Q: The target is the acyl-coenzyme A thioesterase THEM4 from an Armatimonadota bacterium: MRAEFTPSQLHVGYDGVVHGGIIAALIDDALANIWFVRGQEALTAKIEVRFREEVRPGERLLISAHPTGAKAGLMTGRAEVARADGSIVAEGSGFLTVKGLS

The starting antibody Fv, numbered sequentially along each chain: VH: EVQLVESGGGLVQPDGSLRLSCAVSGYSTDYFDVWNWIRQTPGKGLEWVASVFRSGSTLYNPSVKGRITISRDGSKNTFYLQMNSLRAEDTAVYYCAKLDILDMTIVLDVWGQGTLVTVSS VL: DIQLTQSPSSLSASVGDRVTITCRASKSVRFFGYEGLNWYQQKPGRAPKLLIYAASRLQSGVPSRFSGSGSGTDFTLTISSLQPEDFATYYCQQADDNSITFGQGTKVEIK

The two are predicted to dock like this:
Amino acid sequence: MRAEFTPSQLHVGYDGVVHGGIIAALIDDALANIWFVRGQEALTAKIEVRFREEVRPGERLLISAHPTGAKAGLMTGRAEVARADGSIVAEGSGFLTVKGLS
Amino acid sequence: EVQLVESGGGLVQPDGSLRLSCAVSGYSTDYFDVWNWIRQTPGKGLEWVASVFRSGSTLYNPSVKGRITISRDGSKNTFYLQMNSLRAEDTAVYYCAKLDILDMTIVLDVWGQGTLVTVSS
Amino acid sequence: DIQLTQSPSSLSASVGDRVTITCRASKSVRFFGYEGLNWYQQKPGRAPKLLIYAASRLQSGVPSRFSGSGSGTDFTLTISSLQPEDFATYYCQQADDNSITFGQGTKVEIK
Repeated sequence: MRAEFTPSQLHVGYDGVVHGGIIAALIDDALANIWFVRGQEALTAKIEVRFREEVRPGERLLISAHPTGAKAGLMTGRAEVARADGSIVAEGSGFLTVKGLS
Repeated sequence: EVQLVESGGGLVQPDGSLRLSCAVSGYSTDYFDVWNWIRQTPGKGLEWVASVFRSGSTLYNPSVKGRITISRDGSKNTFYLQMNSLRAEDTAVYYCAKLDILDMTIVLDVWGQGTLVTVSS
Repeated sequence: DIQLTQSPSSLSASVGDRVTITCRASKSVRFFGYEGLNWYQQKPGRAPKLLIYAASRLQSGVPSRFSGSGSGTDFTLTISSLQPEDFATYYCQQADDNSITFGQGTKVEIK
């Protein structure tokens, strides 16, 4: 799974910085889409997000995610949010319940 | 307070069938938690048997696959273990347990008190 | 699947003793920067009770005399000063891709 997102002034939280909740939502969405592109519905059970750097509006963000396996039948994945220069602004890990789309 | 109560244990003959129930109170089985059966014998200790997810998906220990079915009835806030073709090695105390994720680790945070299943001729 | 081996299988100790129990995993249980190894206490006739999760984190309501340590494959549960209510069997536990696995247990008995 790969995607791009460029935040606007509408996504700013405090001090002209893109709200951490927006970055967390990008990670959650990316994790779920690992299975959606495989025709499977994924519901997040838990995520953990690590914020590394502040993001300003207008920065083009590259989002990627991949499966990392399973634990006790819960599917797992990892996601990253980076700038075009490769610097990591946030990363996340998650447990998801997955079933086929119906 | 979350409580899990097993029922349905007892004496059963080899190749027989038995259905265990786990009634859940103080917590909804419609949440995203995972529900489990764990069994215990003096010789083998604790052994995970099966899991059922809110979605209806299931997971089984290979040692019981094909003979045992786990299921959930959300309307009764209860989940079940249907055991068929029972063997002597299925003799155990059966616990139901709730799975949780603490610090990205898989735990069994709430357990019932157990129900004894005895398979004898 | 990952196998968990506890040592010793049993021990005898007196009230006030420092008790150490080990759990060895056949493969690393590290996951997302956490150690996926948990400890349970079981008293006779009762269900197991979670004591320690993520190798070293105390579950709510667990006395501070219990502690856990270790990483990767080698883990330790320590009781700093054994109390009468601590005589029980202790289990370690982890989860694989498609299973949940327990150690064989360590019984702590009165000397």

A: All structures and binding effects here come from computed models, not measurements.

Q: What happens with light F31W and light A95Y together? Light F31 rests against target K71, T76 and F95, and light A95 hydrogen-bonds to target K71 through its backbone.

A: The modelled interaction gets far weaker, and no reliable pose emerges. Both side chains grow, so crowding is plausible, but this variant cannot separate their effects.

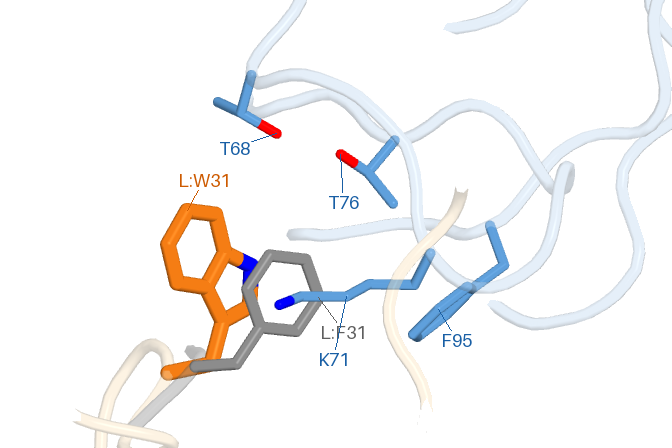
Light F31W overlaid on the earlier pose near target T68, K71, T76 and F95, with the old side chain gray, the new one orange and the target blue. These views use one predicted model apiece and draw its polar contacts as dashes; the text follows the consensus of the predictions, so the two can differ.

Q: Heavy T29, in CDR-H1, has no consistent contact with the target. What does T29S do?

A: It comes out ahead in the prediction and becomes the working design. Serine makes no lasting contact either, but heavy F32 gains target A45 and L74, while heavy V34 loses L74. Removing a methyl group may let the loop settle differently.

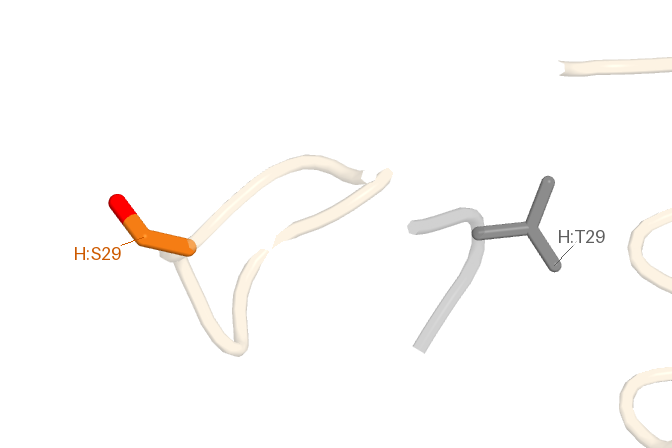
Heavy T29S, with the old binder overlaid on the new pose and no target residue close enough to draw.

Q: And light F31Y, at the CDR-L1 ring that touches target K71, T76 and F95?

A: Predicted affinity is higher, so this mutation is kept too. Tyrosine holds target K71 and F95 but leaves T76. Neighboring light F32 gains target G77, G94 and F95, while heavy L59 loses A72. The hydroxyl has no evident partner, so the benefit may lie in how the two rings sit on the target's strands.

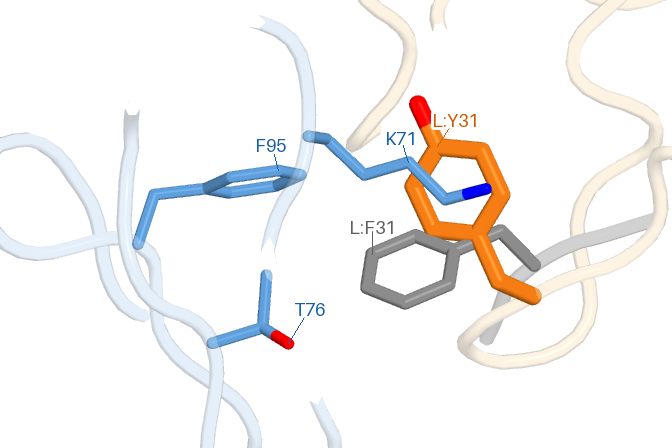
Light F31Y beside target K71, T76 and F95.

Q: Heavy S57, in CDR-H2, lacks a regular target partner. How does S57N fare?

A: Predicted affinity is about unchanged, and serine stays. Asparagine hydrogen-bonds to the backbone of target V98, G100 and L101, but such bonds may only replace ones made with water.

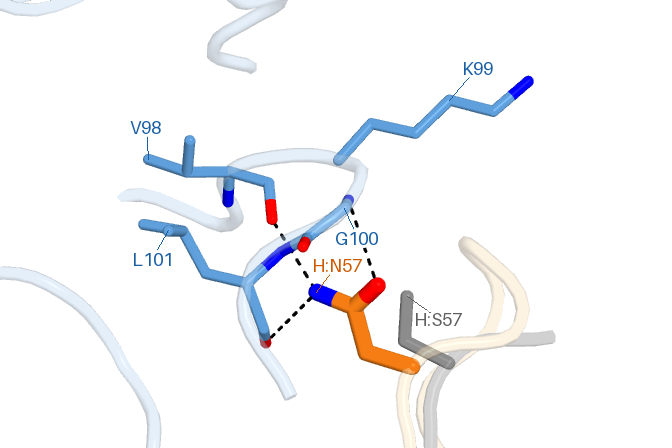
Heavy S57N beside target V98, K99, G100 and L101.

Q: Light D97, in CDR-L3, lies against target A70 and pairs its backbone with those of target A72 and G73. What about D97G?

A: It is expected to be a much weaker binder, with no dependable pose. Glycine removes the side chain and adds flexibility, which could unsettle the backbone pairing.

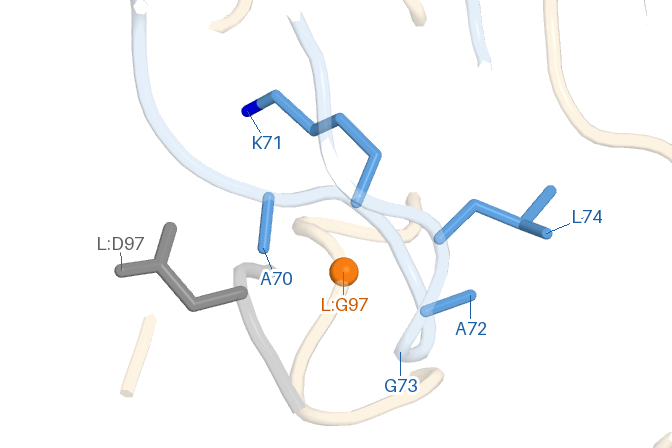
Light D97G overlaid on the earlier pose near target A70 through L74.

Q: Heavy F32 sits against target A45. What follows from F32Y?

A: The variant falls far behind in the prediction, and its placement is uncertain. The added hydroxyl may find neither room nor a polar partner there.

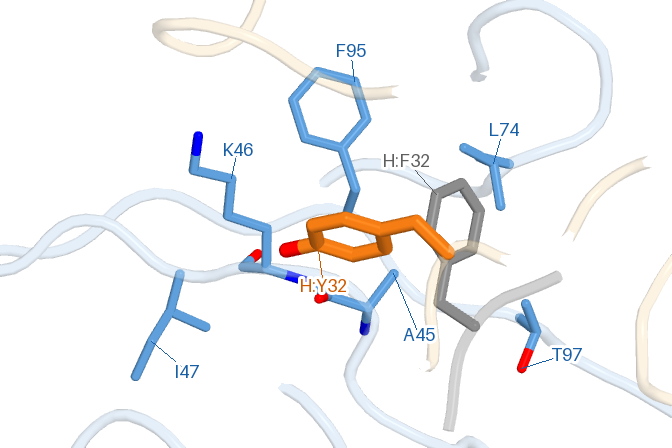
Heavy F32Y overlaid on the earlier pose near target A45, K46, I47, L74, F95 and T97.

Q: Heavy L102, in CDR-H3, only grazes target K46. What does L102M change?

A: The modelled interaction stays about as strong, so it is not adopted. Methionine also just brushes K46, and its flexibility finds no new contact.

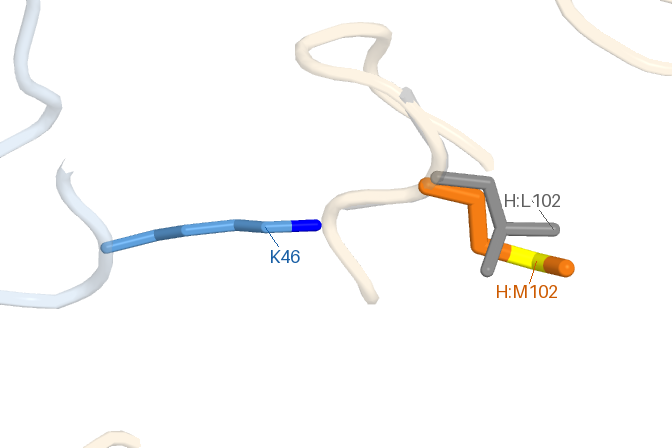
Heavy L102M beside target K46.

Q: And heavy L102P, replacing that same light touch on target K46?

A: It performs about equally in silico, and leucine remains. Proline stays at the fringe of K46, while heavy I101 loses target L74. The loop apparently tolerates a constrained backbone here.

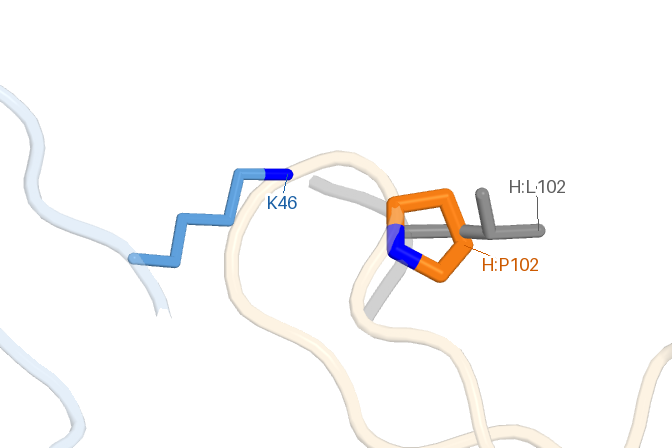
Heavy L102P beside target K46.

Q: Heavy I106, also in CDR-H3, meets target K71 and F95. What about I106V?

A: It comes out level in the prediction and is not kept. The shorter valine retains target F95 but loses K71, as does the backbone of light A95. Possibly in compensation, heavy F32 gains target T97, heavy L59 regains A72, and heavy S57 bonds to the backbone of L101.

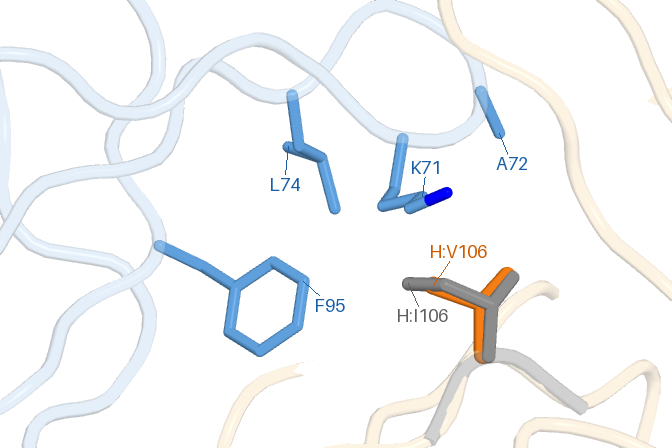
Heavy I106V beside target K71, A72, L74 and F95.

Q: Light A95, in CDR-L3, bonds to target K71 through its backbone. How does A95Q do?

A: Predicted affinity is far lower, and the complex has no convincing arrangement. Glutamine could in principle make the same backbone bond, so its extra length is the likelier problem.

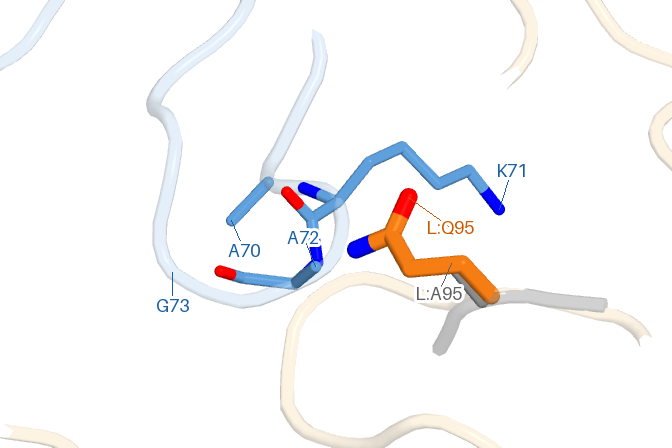
Light A95Q overlaid on the earlier pose near target A70 through G73.

Q: What about light A95W, at the same backbone contact with target K71?

A: It underperforms heavily in silico, again without a reliable pose. Polar and aromatic replacements both suggest a tight space. The earlier A95Y could therefore account for that double variant's result, leaving light F31W unjudged.

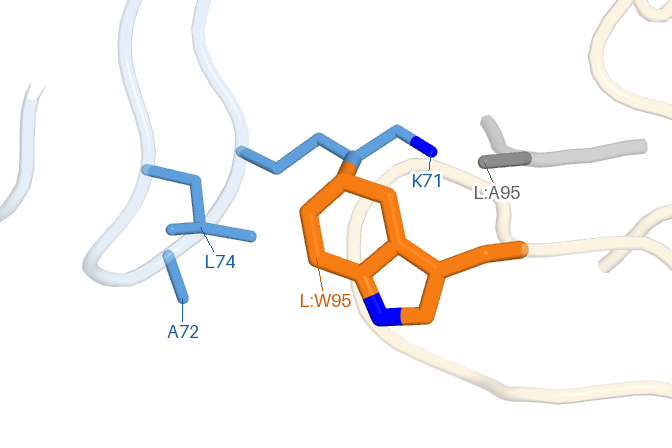
Light A95W beside target K71, A72 and L74.

Q: Light D96 makes a backbone-to-backbone hydrogen bond with target A72. What does D96N do?

A: The modelled interaction gets much weaker, and no pose can be trusted. Asparagine keeps the size but removes the charge, which may matter near target K71 or for the loop's shape.

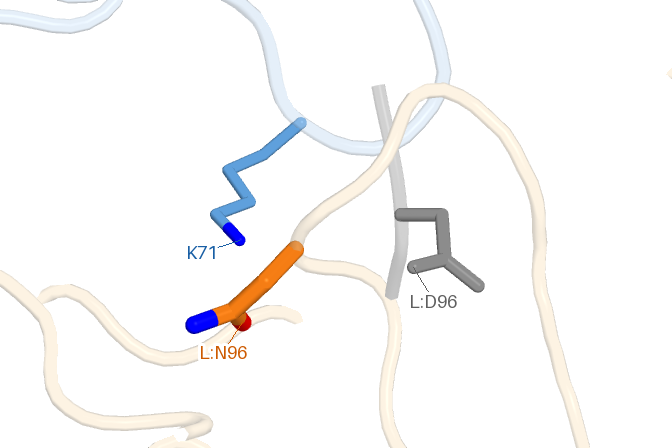
Light D96N overlaid on the earlier pose near target K71.

Q: And light D97N, where aspartate touches target A70 and pairs with the backbone of target A72 and G73?

A: This one lands far behind in the prediction. Those contacts survive, but the pose shifts: light F32 loses target G94 and F95, and light A95 loses its bond to K71. Taken with D97G, this suggests that the carboxylate helps position the binder.

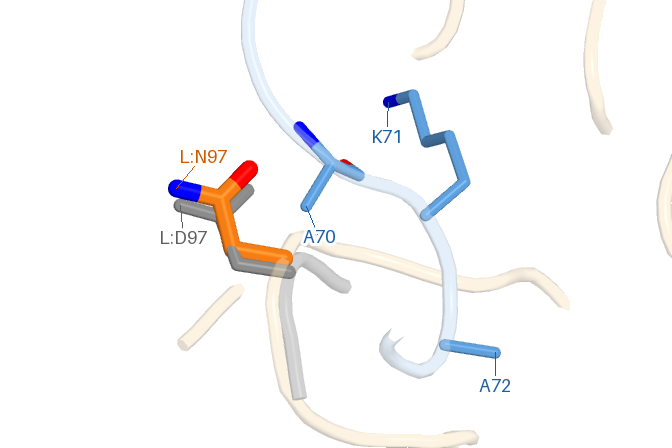
Light D97N beside target A70, K71 and A72.

Q: What about heavy S55N and heavy S57N together? In CDR-H2, S55 skims target K99 and S57 has no stable contact.

A: The variant outperforms in silico, and both mutations join the working design. Heavy N55 lies against target K99, and heavy N57 bonds to the backbone of V98. Heavy Y31 also gains packing and a hydrogen bond to the backbone at target T44. The longer polar side chains probably reach this edge better. S57N alone was neutral, so the gain could come from S55N or from the pairing.

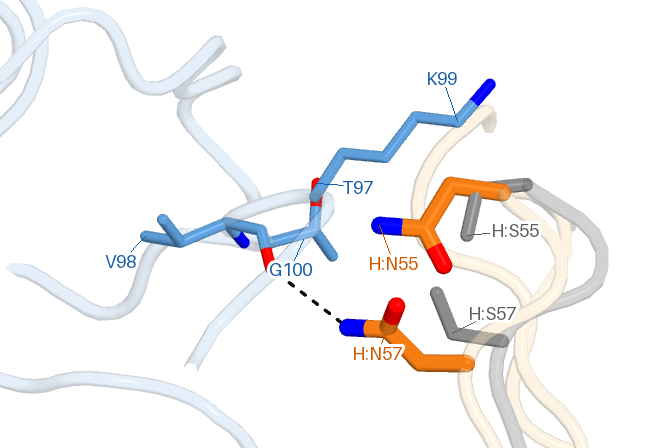
Heavy S55N and S57N beside target T97, V98, K99 and G100.

Q: How does heavy I106N fare, given that isoleucine rests on target K71 and F95?

A: A far weaker binder is expected, with no well-defined pose. Since valine was tolerated, polarity is the likely cause: an amide is a poor partner for the ring of target F95.

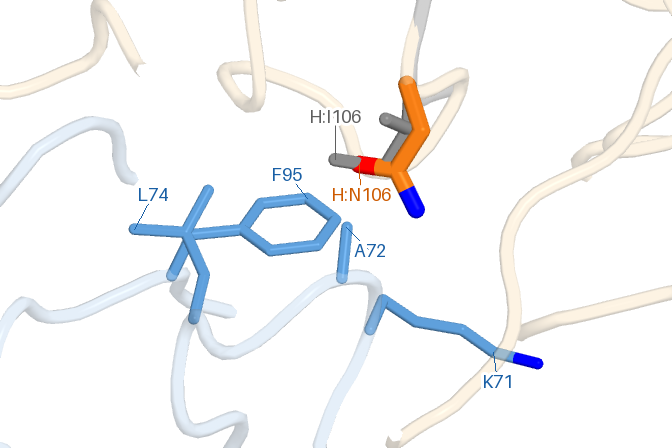
Heavy I106N overlaid on the earlier pose near target K71, A72, L74 and F95.

Q: What does heavy L102I do to leucine's marginal contact with target K46?

A: Predicted affinity hardly moves, and the working design stands. Isoleucine is just as marginal, so, as with methionine and proline, this side chain seems to contribute little.

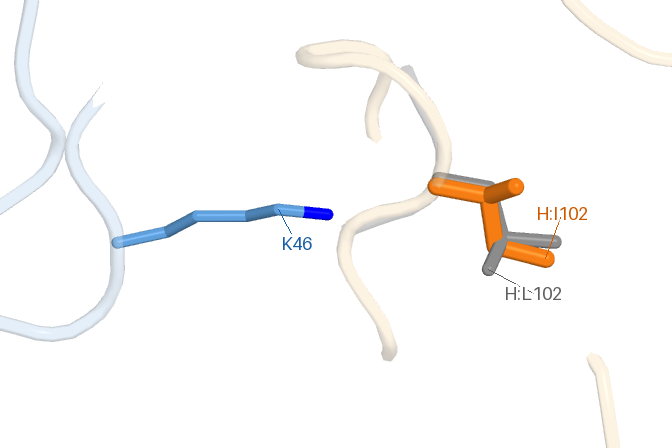
Heavy L102I beside target K46.

Q: And light D96E, at the backbone bond with target A72?

A: The modelled interaction gets weaker, though less so than with asparagine. Glutamate packs and forms a salt bridge with target K71, but the A72 bond disappears. Light Y31 gains hydrogen bonds to target T68 and the G77 backbone while leaving F95. Heavy M104 loses target K46, and light F32 loses T76. Both charge and length seem to matter here.

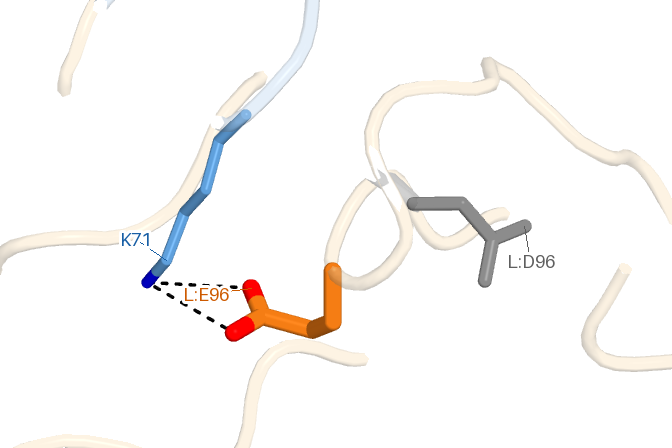
Light D96E near target K71, with the old binder overlaid on the new pose.

Q: Heavy F32 still leans on target A45. What about F32V?

A: The prediction is roughly a tie, so phenylalanine stays. Valine scarcely reaches A45, but heavy Y31 moves onto it, giving up its bond to target T44. Heavy N55 gains target T97 and a bond to the V98 backbone. Neighbors apparently compensate for a smaller nonpolar residue, though tyrosine was not accommodated.

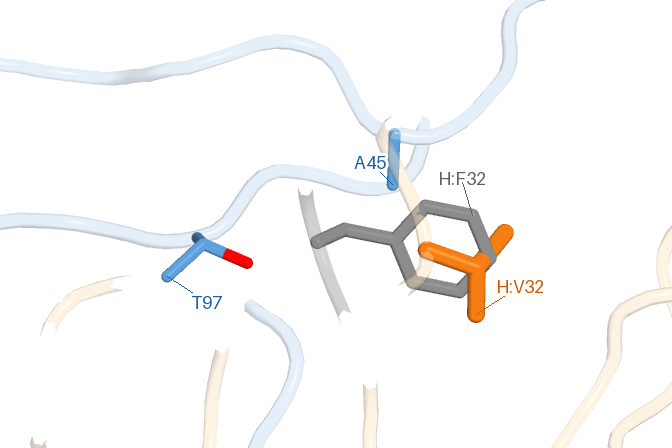
Heavy F32V beside target A45 and T97.

Q: Which design is best overall?

A: The one carrying heavy T29S, S55N and S57N with light F31Y. It comes out far ahead of the start in the prediction, with a confidently modelled interface: VH: EVQLVESGGGLVQPDGSLRLSCAVSGYSSDYFDVWNWIRQTPGKGLEWVASVFRNGNTLYNPSVKGRITISRDGSKNTFYLQMNSLRAEDTAVYYCAKLDILDMTIVLDVWGQGTLVTVSS VL: DIQLTQSPSSLSASVGDRVTITCRASKSVRYFGYEGLNWYQQKPGRAPKLLIYAASRLQSGVPSRFSGSGSGTDFTLTISSLQPEDFATYYCQQADDNSITFGQGTKVEIK

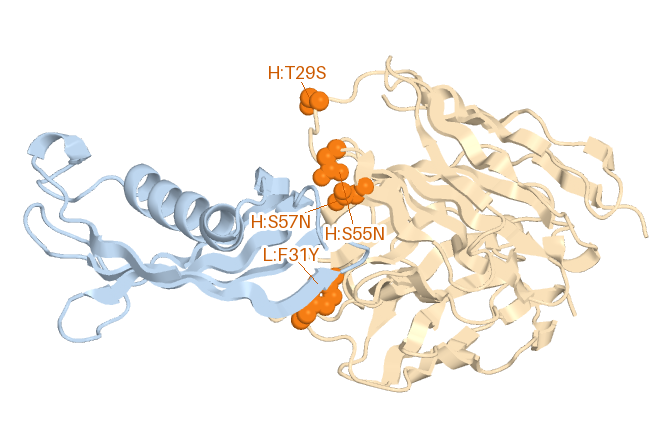
The whole final complex, with the target pale blue, the binder pale orange and the changed side chains as orange spheres.

Q: What does this target want from a binder?

A: The predictions favor nonpolar and aromatic cover around target F95, supplied by heavy I101, M104 and I106 and light Y31 and F32. Heavy 106 accepts valine but not asparagine. Heavy F53 on target G73 and L74, and light Y34 bonding to target E48, also contribute contacts, though neither was varied.

Along target A70 to G73, the models favor backbone hydrogen bonds from a CDR-L3 with small alanine at light 95 and aspartates at 96 and 97. Bulk at 95, loss of either charge and a longer acid at 96 are all disfavored.

At the edges, they favor paired asparagines at heavy 55 and 57 by target V98 and K99, serine at heavy 29, and phenylalanine or valine rather than tyrosine at heavy 32. Heavy 102 accepts several nonpolar residues. An added hydrogen bond or salt bridge does not by itself ensure higher predicted affinity.